The target is a helix-turn-helix domain-containing protein from the Terrabacteria group.

Target sequence: MTRPSAPMDPLDVAVAAFSSRLRLDILSALARSPGSTAQQLAAELGVIRSTLGVNLRALEAAGVVLADDPSADRSGRRLRYRMNLAAYEGAVAAIRRLIA

Starting nanobody binder, numbered sequentially along the chain: EVQVVESGGGLVQPGGSLRLSCAASGFTSDDTSYRIGWYRQAPGNQHERVAIINRYGYTDYPDSVKGRFTISRDNAKNTGYLQMNSLKSEDTAVYYCATSLETDDGYVDNYWGQGTQVTVSS

Predicted structure:
């Protein structure tokens, strides 16, 4: 991606974020344990790292998952993932508006 | 190998502004950094995240800097920026940039700079 695109429409965010059981399981795991590494998520969910990575990238592209460094020091080279709650809630609201 | 260099720190009065730069180099291809983050550490404290931006342009900030700091990126230059406005004495710290690249196994390698000092005092 050579430059940022416009923010996704919240309904398109919902389609990207909620379209598979694995993506829902990733979001659920991050809701329970904010700050998980990709290795921890793959182990918890019982999937190989490459499969997890594809789905994390899709969730990041939709903006519902963000990655950050460990807060304790700069020694680690692993990112820790968390939900972007505002983006998640926007996607849920878009579904409600569509169906209600 | 990737190297990260911060610049733009300095001494500024409260209420002033600074713009930090985070230049990444050492790429072996047309890779762009996947994610850029700015962190700070004052003496005796653990480091604190102050801004992140992913390759898709989504940003996040803690409440302590929200509305005052703005992160941006220029993918063509592999450079991230932190615009810091309305600076306060509590913003005094060494500011570190981290940039990350996607690995072949679907994980992300993260690279840190050496830091740049920001001092806010009257």
């Amino acid at each position: 991606m050579t430059r940022p695109s416009a923010p996704m429409d919240p309904l398109d965010v919902a389609v990207a974020a909620f379209s598979s059981r694995l993506r829902l399981d990733i979001l659920s795991a991050l809701a329970r344990s904010p700050g998980s590494t990709a290795q921890q998520l793959a182990a918890e969910l019982g999937v190989i790292r490459s499969t997890l990575g594809v789905n994390l990238r899709a969730l990041e592209a939709a903006g519902v998952v963000l990655a950050d460094d460990p807060s304790a020091d700069r020694s680690g080279r692993r990112l820790r993932y968390r939900m972007n709650l505002a983006a998640y809630e926007g996607a849920v609201a878009a579904i409600r508006r569509l169906i209600a | 190998e990737v190297q990260v260099v911060e610049s733009g720190g300095g001494l500024v009065q409260p209420g002033g502004s600074l713009r930090l730069s985070c230049a990444a180099s050492g790429f072996t291809s047309d890779d762009t950094s996947y994610r850029i983050g700015w962190y700070r550490q004052a003496p005796g404290n653990q480091h604190e995240r102050v801004a992140i931006i992913n390759r898709y342009g989504y940003t996040d900030y803690p409440d302590s800097v929200k509305g005052r700091f703005t992160i941006s990126r220029d993918n063509a230059k592999n450079t991230g920026y932190l615009q810091m406005n309305s600076l306060k004495s509590e913003d005094t710290a060494v500011y570190y940039c981290a940039t990350s690249l996607e690995t072949d196994d679907g994980y992300v390698d993260n690279y840190w700079g050496q830091g740049t000092q920001v001092t806010v005092s009257s």

All structures and binding effects here are computed rather than measured.

## Candidate 1

Problem: In the binder's CDR2, Tyr56 rests against target Glu60 and Ala61, and Tyr58 against target Ala61, Ala62 and Gly63. Predict the outcome of Y56R/Y58N on complex formation.

Solution: Complex formation is predicted to be disfavoured, so the starting design remains the parent, the best design so far. No reliable pose emerges to explain why.

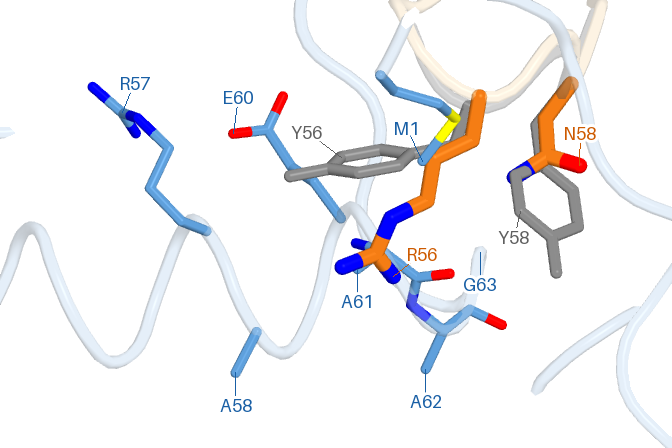
Y56R/Y58N laid onto the parent's pose, with old side chains gray, new ones orange and target residues, including Glu60, Ala61 and Gly63, blue. Only one of the repeated predictions is pictured each time, with dashes for its possible hydrogen bonds; the text follows the consensus of the predictions, so the two can differ.

## Candidate 2

Problem: In the binder's CDR3, Tyr107 touches target Ala38 and Gln39 and hydrogen-bonds to Arg49, while binder Val108 meets target Leu79. Is Y107D/V108L neutral for binding?

Solution: No, it is predicted to be beneficial, and it becomes the parent. Binder Asp107 forms salt bridges with target Arg49 and Arg78, Leu108 reaches target Arg57 as well as Leu79, and binder Asp105 now pairs with target Arg49. An acid probably suits this arginine-rich patch, though neither substitution is tested alone.

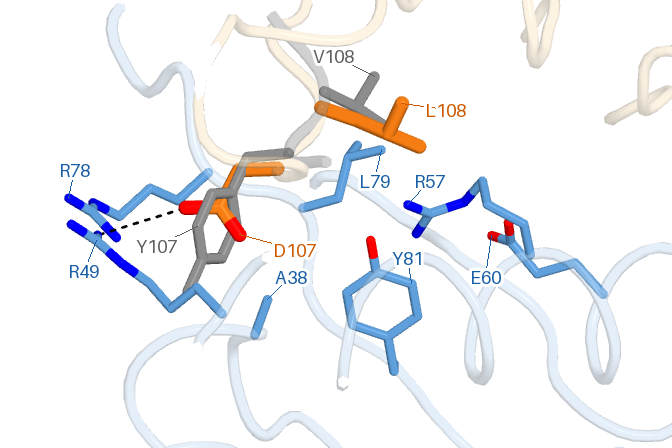
Y107D/V108L among target Ala38, Arg49, Arg57, Arg78 and Leu79.

## Candidate 3

Problem: Binder Asp105 forms a salt bridge with target Arg49. Does D105R improve binding?

Solution: No, it is a large predicted regression, and the parent stays. The binder cannot be placed with confidence, plausibly because an attractive charge pair becomes a repulsive one.

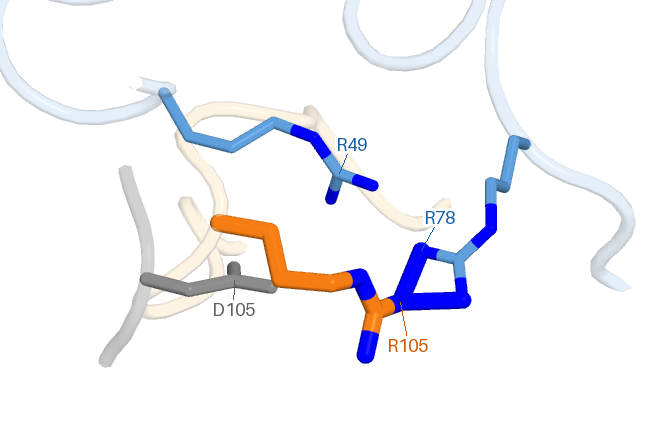
D105R with target Arg49 and Arg78.

## Candidate 4

Problem: Binder Arg35, in CDR1, touches target Ala67. In this parent, Tyr58 lies against target Gly63 and Leu66 and hydrogen-bonds to Asn84. Which way does affinity move with R35F/Y58V?

Solution: Predicted affinity moves sharply upward, and both substitutions are kept. Phe35 contacts target Ala67 and Leu79, Val58 retains target Gly63, and binder Leu108 gains a backbone hydrogen bond with target Leu79. Removing a charge near that leucine may help, but the credit cannot be divided.

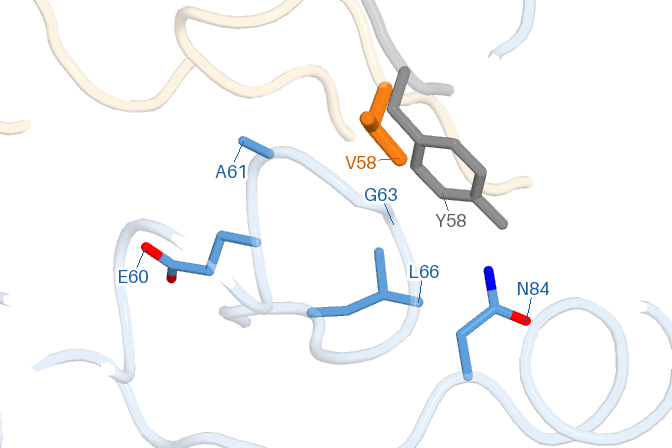
Y58V near target Gly63, Leu66 and Asn84.

## Candidate 5

Problem: Binder Ile52, in CDR2, sits against target Leu66, and binder Leu108 holds target Leu79 through both side chain and backbone. Predict the direction in which I52E/L108W shifts affinity.

Solution: Downward; predicted affinity drops steeply, and the pair is discarded. There is no dependable pose. A charge beside one target leucine and a bulky ring beside the other could each be responsible.

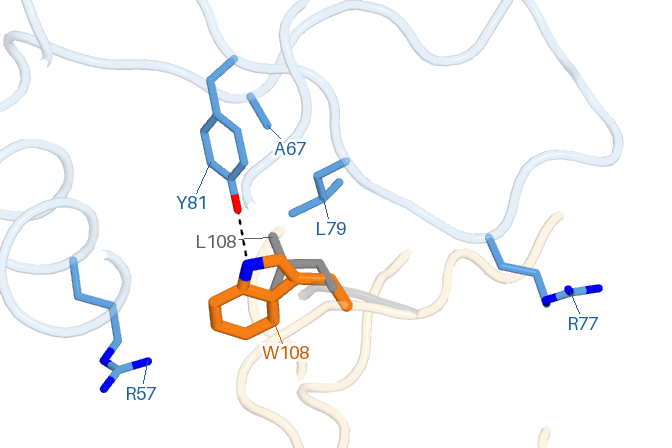
L108W with target Arg57, Leu79 and Tyr81.

## Candidate 6

Problem: Binder Phe35 touches target Ala67 and shares target Leu79 with binder Leu108. True or false: F35L/L108V weakens binding.

Solution: True, predicted binding is weaker, and the parent stands. Leu35 keeps the same partners, while Val108 still touches target Leu79 but loses the backbone hydrogen bond. That loss may matter, although the substitutions are not separated.

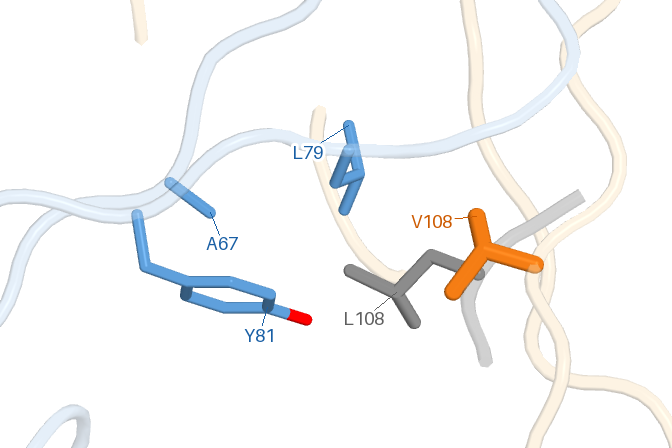
L108V beside target Ala67, Leu79 and Tyr81.

## Candidate 7

Problem: Binder Asp60, in CDR2, contacts target Leu66 and forms a salt bridge with target Arg82. What does D60K do to complex formation?

Solution: Complex formation is predicted to be strongly disfavoured, so Asp60 stays. No convincing pose is found. Lysine would probably be repelled by target Arg82, which already lies near the binder's own Arg49.

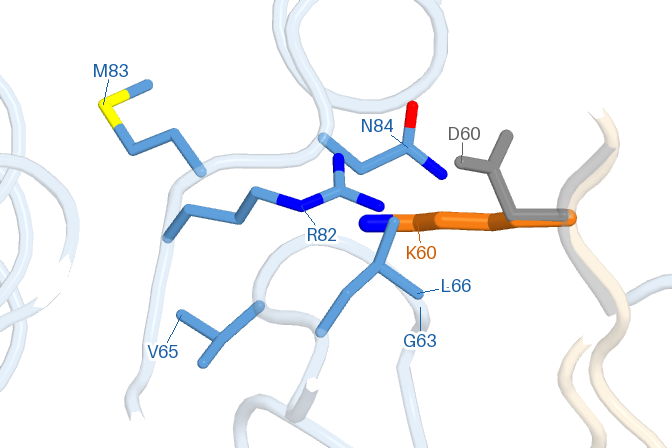
D60K laid onto the parent's pose, near target Leu66 and Arg82.

## Candidate 8

Problem: Binder Tyr56 touches target Glu60 and Ala61, and its backbone hydrogen-bonds to target Ser5. The backbone of binder Asp105 bonds to target Arg49. Is Y56R/D105N a neutral change?

Solution: No, it is predicted to be highly detrimental and is dropped. The pose is uncertain, but both substitutions make the binder more positive, which likely suits this arginine-rich site poorly.

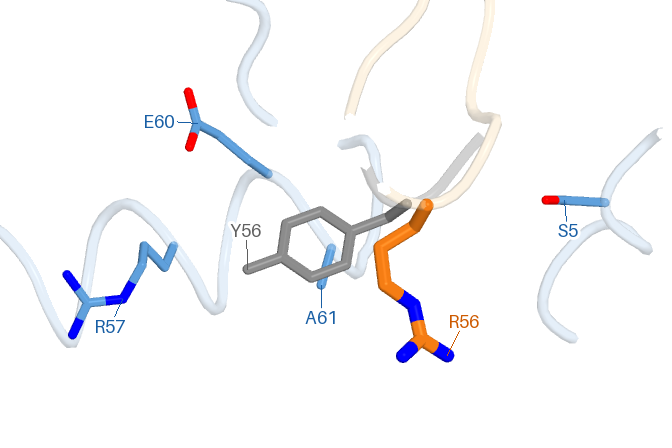
Y56R laid onto the parent's pose, near target Ser5, Arg57, Glu60 and Ala61.

## Candidate 9

Problem: Binder Tyr56 leans on target Glu60 and Ala61 in a helix, and binder Leu108 pairs with target Leu79. Is Y56L/L108E an improvement?

Solution: No, predicted binding regresses badly, leaving the parent in place. Leu56 loses target Glu60, and Glu108 hydrogen-bonds to target Tyr81 but gives up the backbone bond to Leu79. Placing a carboxylate against a leucine may be part of the cost.

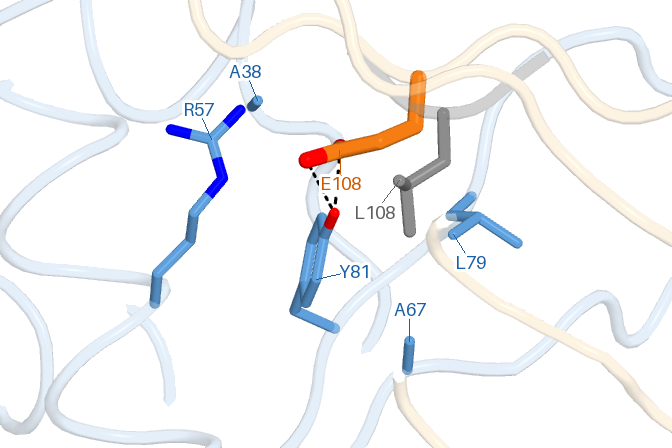
L108E among target Arg57, Leu79 and Tyr81.

## Candidate 10

Problem: Binder Ser100, in CDR3, only grazes target Leu79. Which way does affinity move with S100Y?

Solution: Far downward in the prediction, so serine is retained. No trustworthy pose results; perhaps the gap beside target Leu79 is too small for an aromatic ring.

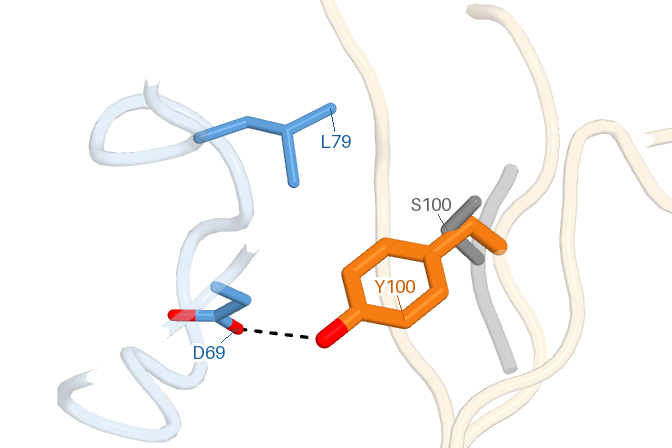
S100Y with target Asp69 and Leu79.

## Candidate 11

Problem: Binder Val58 touches target Gly63. Binder Asn110, in CDR3, hydrogen-bonds to target Asp69, pairs backbones with Arg77 and contacts Leu79. Predict how V58Y/N110D shifts affinity.

Solution: Downward; affinity is expected to fall greatly, and the parent is kept. The binder docks differently, with Tyr58 against the target's N-terminus and Leu66, and Asp110 in a salt bridge with target Arg77. These contacts apparently fail to make up for the old arrangement.

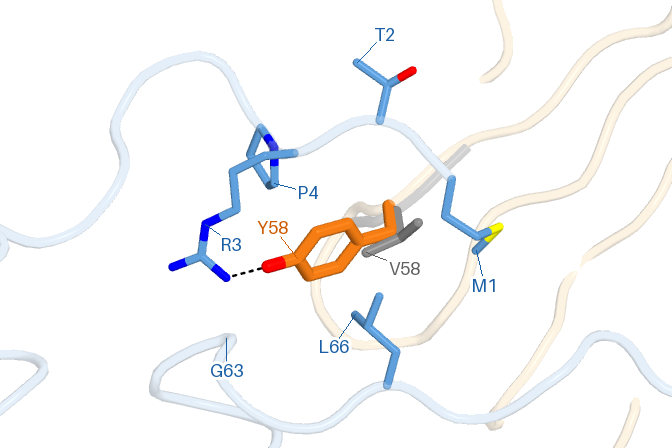
V58Y with the parent laid onto the new pose, near target Met1 to Pro4, Gly63 and Leu66.

## Candidate 12

Problem: Binder Phe35 lies against target Ala67 and Leu79. True or false: F35V makes a weaker binder.

Solution: False, it is predicted to bind more strongly and becomes the parent. Val35 touches only target Leu79, while binder Arg49 and Ile52 settle against target Asp68, which loses its hydrogen bond to binder Tyr39. A compact nonpolar side chain may let neighbouring residues approach more closely.

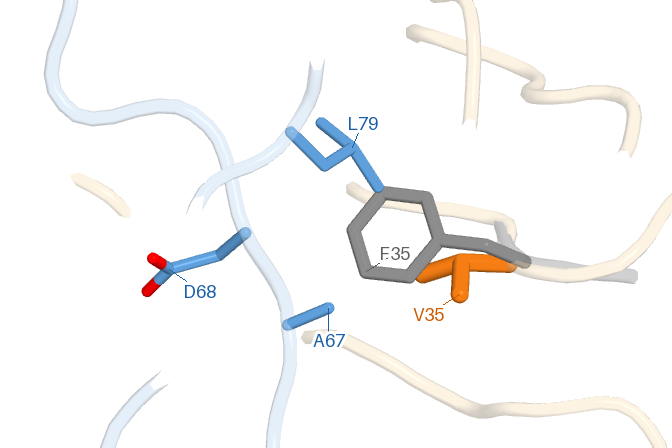
F35V beside target Ala67, Asp68 and Leu79.

## Candidate 13

Problem: Binder Ile52 contacts target Leu66 and Asp68, and binder Asn54 hydrogen-bonds to the backbone of target Glu60. Predict the effect of I52L/N54K on complex formation.

Solution: It is predicted to be heavily disfavoured, and neither substitution is kept. Without a reliable pose the cause is open: leucine branches differently, and lysine may be too long to reproduce the hydrogen bond.

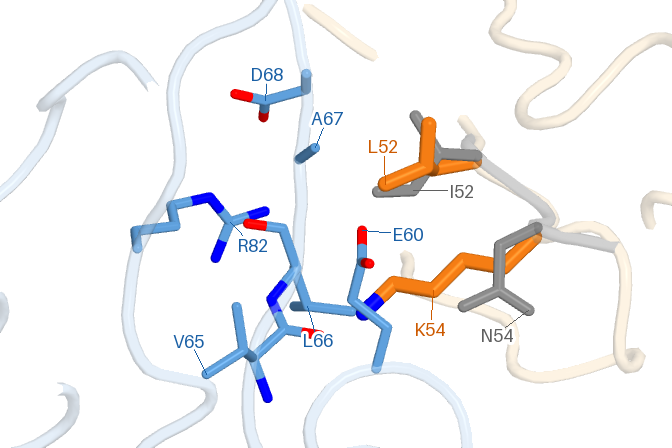
I52L/N54K laid onto the parent's pose, near target Glu60, Leu66 and Asp68.

## Candidate 14

Problem: Binder Tyr56 covers target Glu60 and Ala61, while binder Leu108 now touches target Tyr81 as well as Leu79. Is Y56T/L108I neutral for binding?

Solution: No, it is computed to be very detrimental, so the parent remains. Thr56 hydrogen-bonds to the backbone of target Ala61, but Ile108 loses target Tyr81 and the backbone bond to Leu79. Branching near the backbone may fit poorly at 108, though Thr56 could also contribute.

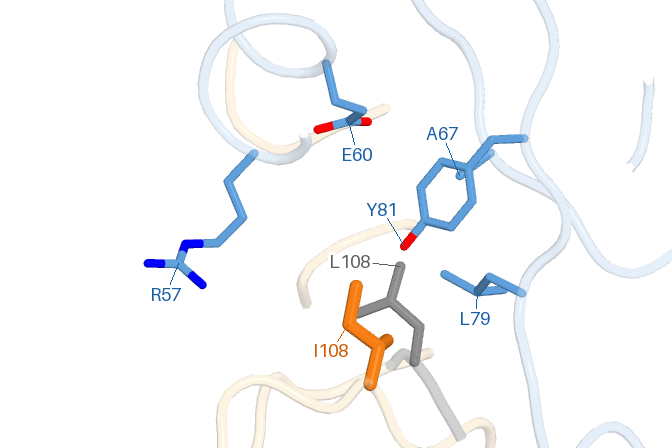
L108I with target Ala67, Leu79 and Tyr81.

## Candidate 15

Problem: Binder Tyr56 rests on target Glu60 and Ala61, and binder Gly57 just brushes target Arg3. Does Y56D/G57W improve binding?

Solution: No; predicted binding is about the same, and the parent is unchanged. Asp56 keeps only target Ala61, while Trp57 spreads over target Met1 to Pro4. Either the new packing offsets a loss, or the tyrosine is dispensable.

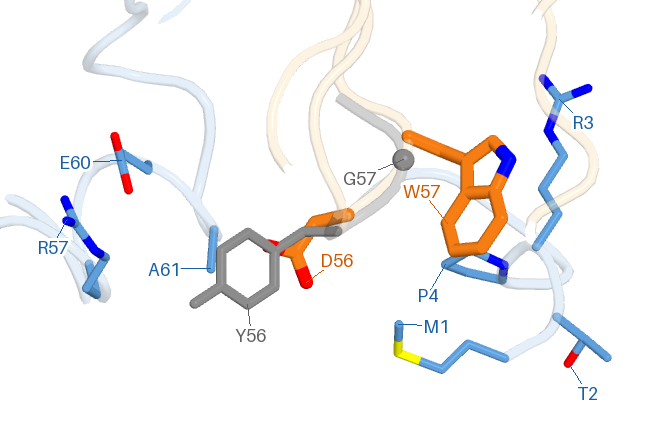
Y56D/G57W near target Met1 to Pro4, Glu60 and Ala61.

## Candidate 16

Problem: Binder Asp105 lies against target Arg49 in a salt bridge. Where does affinity move with D105E?

Solution: Essentially nowhere in the prediction, so Asp105 stays. Glu105 bonds to target Arg49 through its backbone instead, suggesting that negative charge nearby matters more than one particular salt bridge.

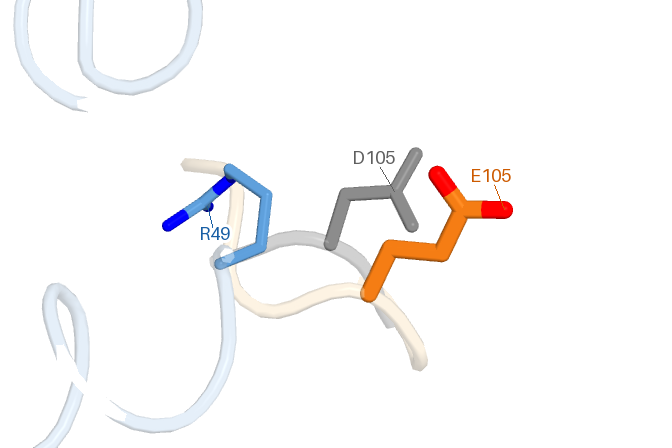
D105E beside target Arg49.

## Candidate 17

Problem: Binder Val58 meets target Gly63, and binder Leu108 nestles against target Leu79 and Tyr81. Predict the direction in which V58K/L108T shifts affinity.

Solution: Downward; modelled affinity drops, and the pair is set aside. Lys58 still touches target Gly63, while Thr108 hydrogen-bonds to target Arg78 and Leu79 but no longer reaches Tyr81. Reduced nonpolar packing or added positive charge could account for the decline.

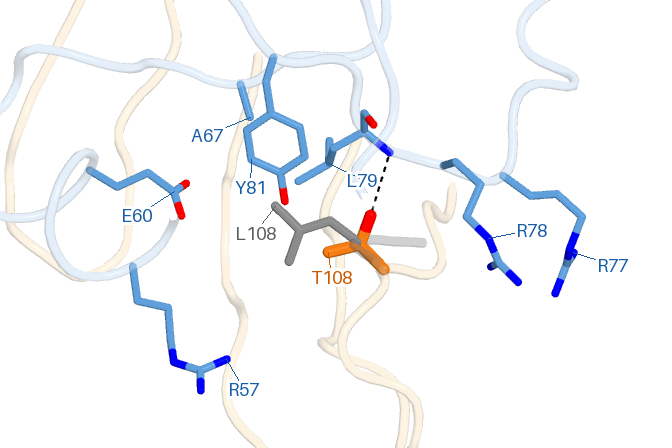
L108T among target Arg78, Leu79 and Tyr81.

## What the target wants

The best design is candidate 12, which carries R35V/Y58V/Y107D/V108L relative to the start. It is predicted to bind far better, with a confidently modelled interface.

Final sequence: EVQVVESGGGLVQPGGSLRLSCAASGFTSDDTSYVIGWYRQAPGNQHERVAIINRYGVTDYPDSVKGRFTISRDNAKNTGYLQMNSLKSEDTAVYYCATSLETDDGDLDNYWGQGTQVTVSS

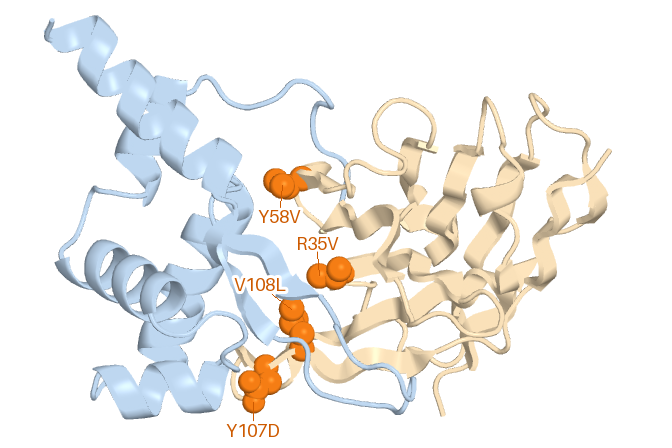
The final complex, with the target pale blue, the binder pale orange and side chains that differ from the start as orange spheres.

The predictions favour acids facing the target's arginines. Binder Asp60 pairs with target Arg82, and binder position 105 accepts either acid near target Arg49; reversing either charge alone is very costly. Binder Asp107 and Asp109 face target Arg78, and binder Glu102 faces target Arg57. Acids are not favoured everywhere, since candidates with one at binder position 52, 108 or 110 all fare much worse, each alongside another substitution.

Around target Leu79, the predictions favour modest side chains on the binder: valine over phenylalanine at 35, serine over tyrosine at 100, and leucine at 108, with Leu108 and Asn110 bonding to the target loop's backbone. Every candidate replacing Leu108 loses ground, although none changes it alone.

In CDR2, the favoured design keeps Ile52 on target Leu66, Asn54 and Tyr56 at the target helix around Glu60, and Val58 on target Gly63, though the evidence comes from paired substitutions. Binder framework residues Tyr39, Gln41, His47, Arg49, Tyr96 and Trp112 hold the target stretch from Asp68 to Arg74 and remain untested. Overall, the predictions argue against adding positive charge, crowding target Leu79 or giving up the backbone hydrogen bonds beside it.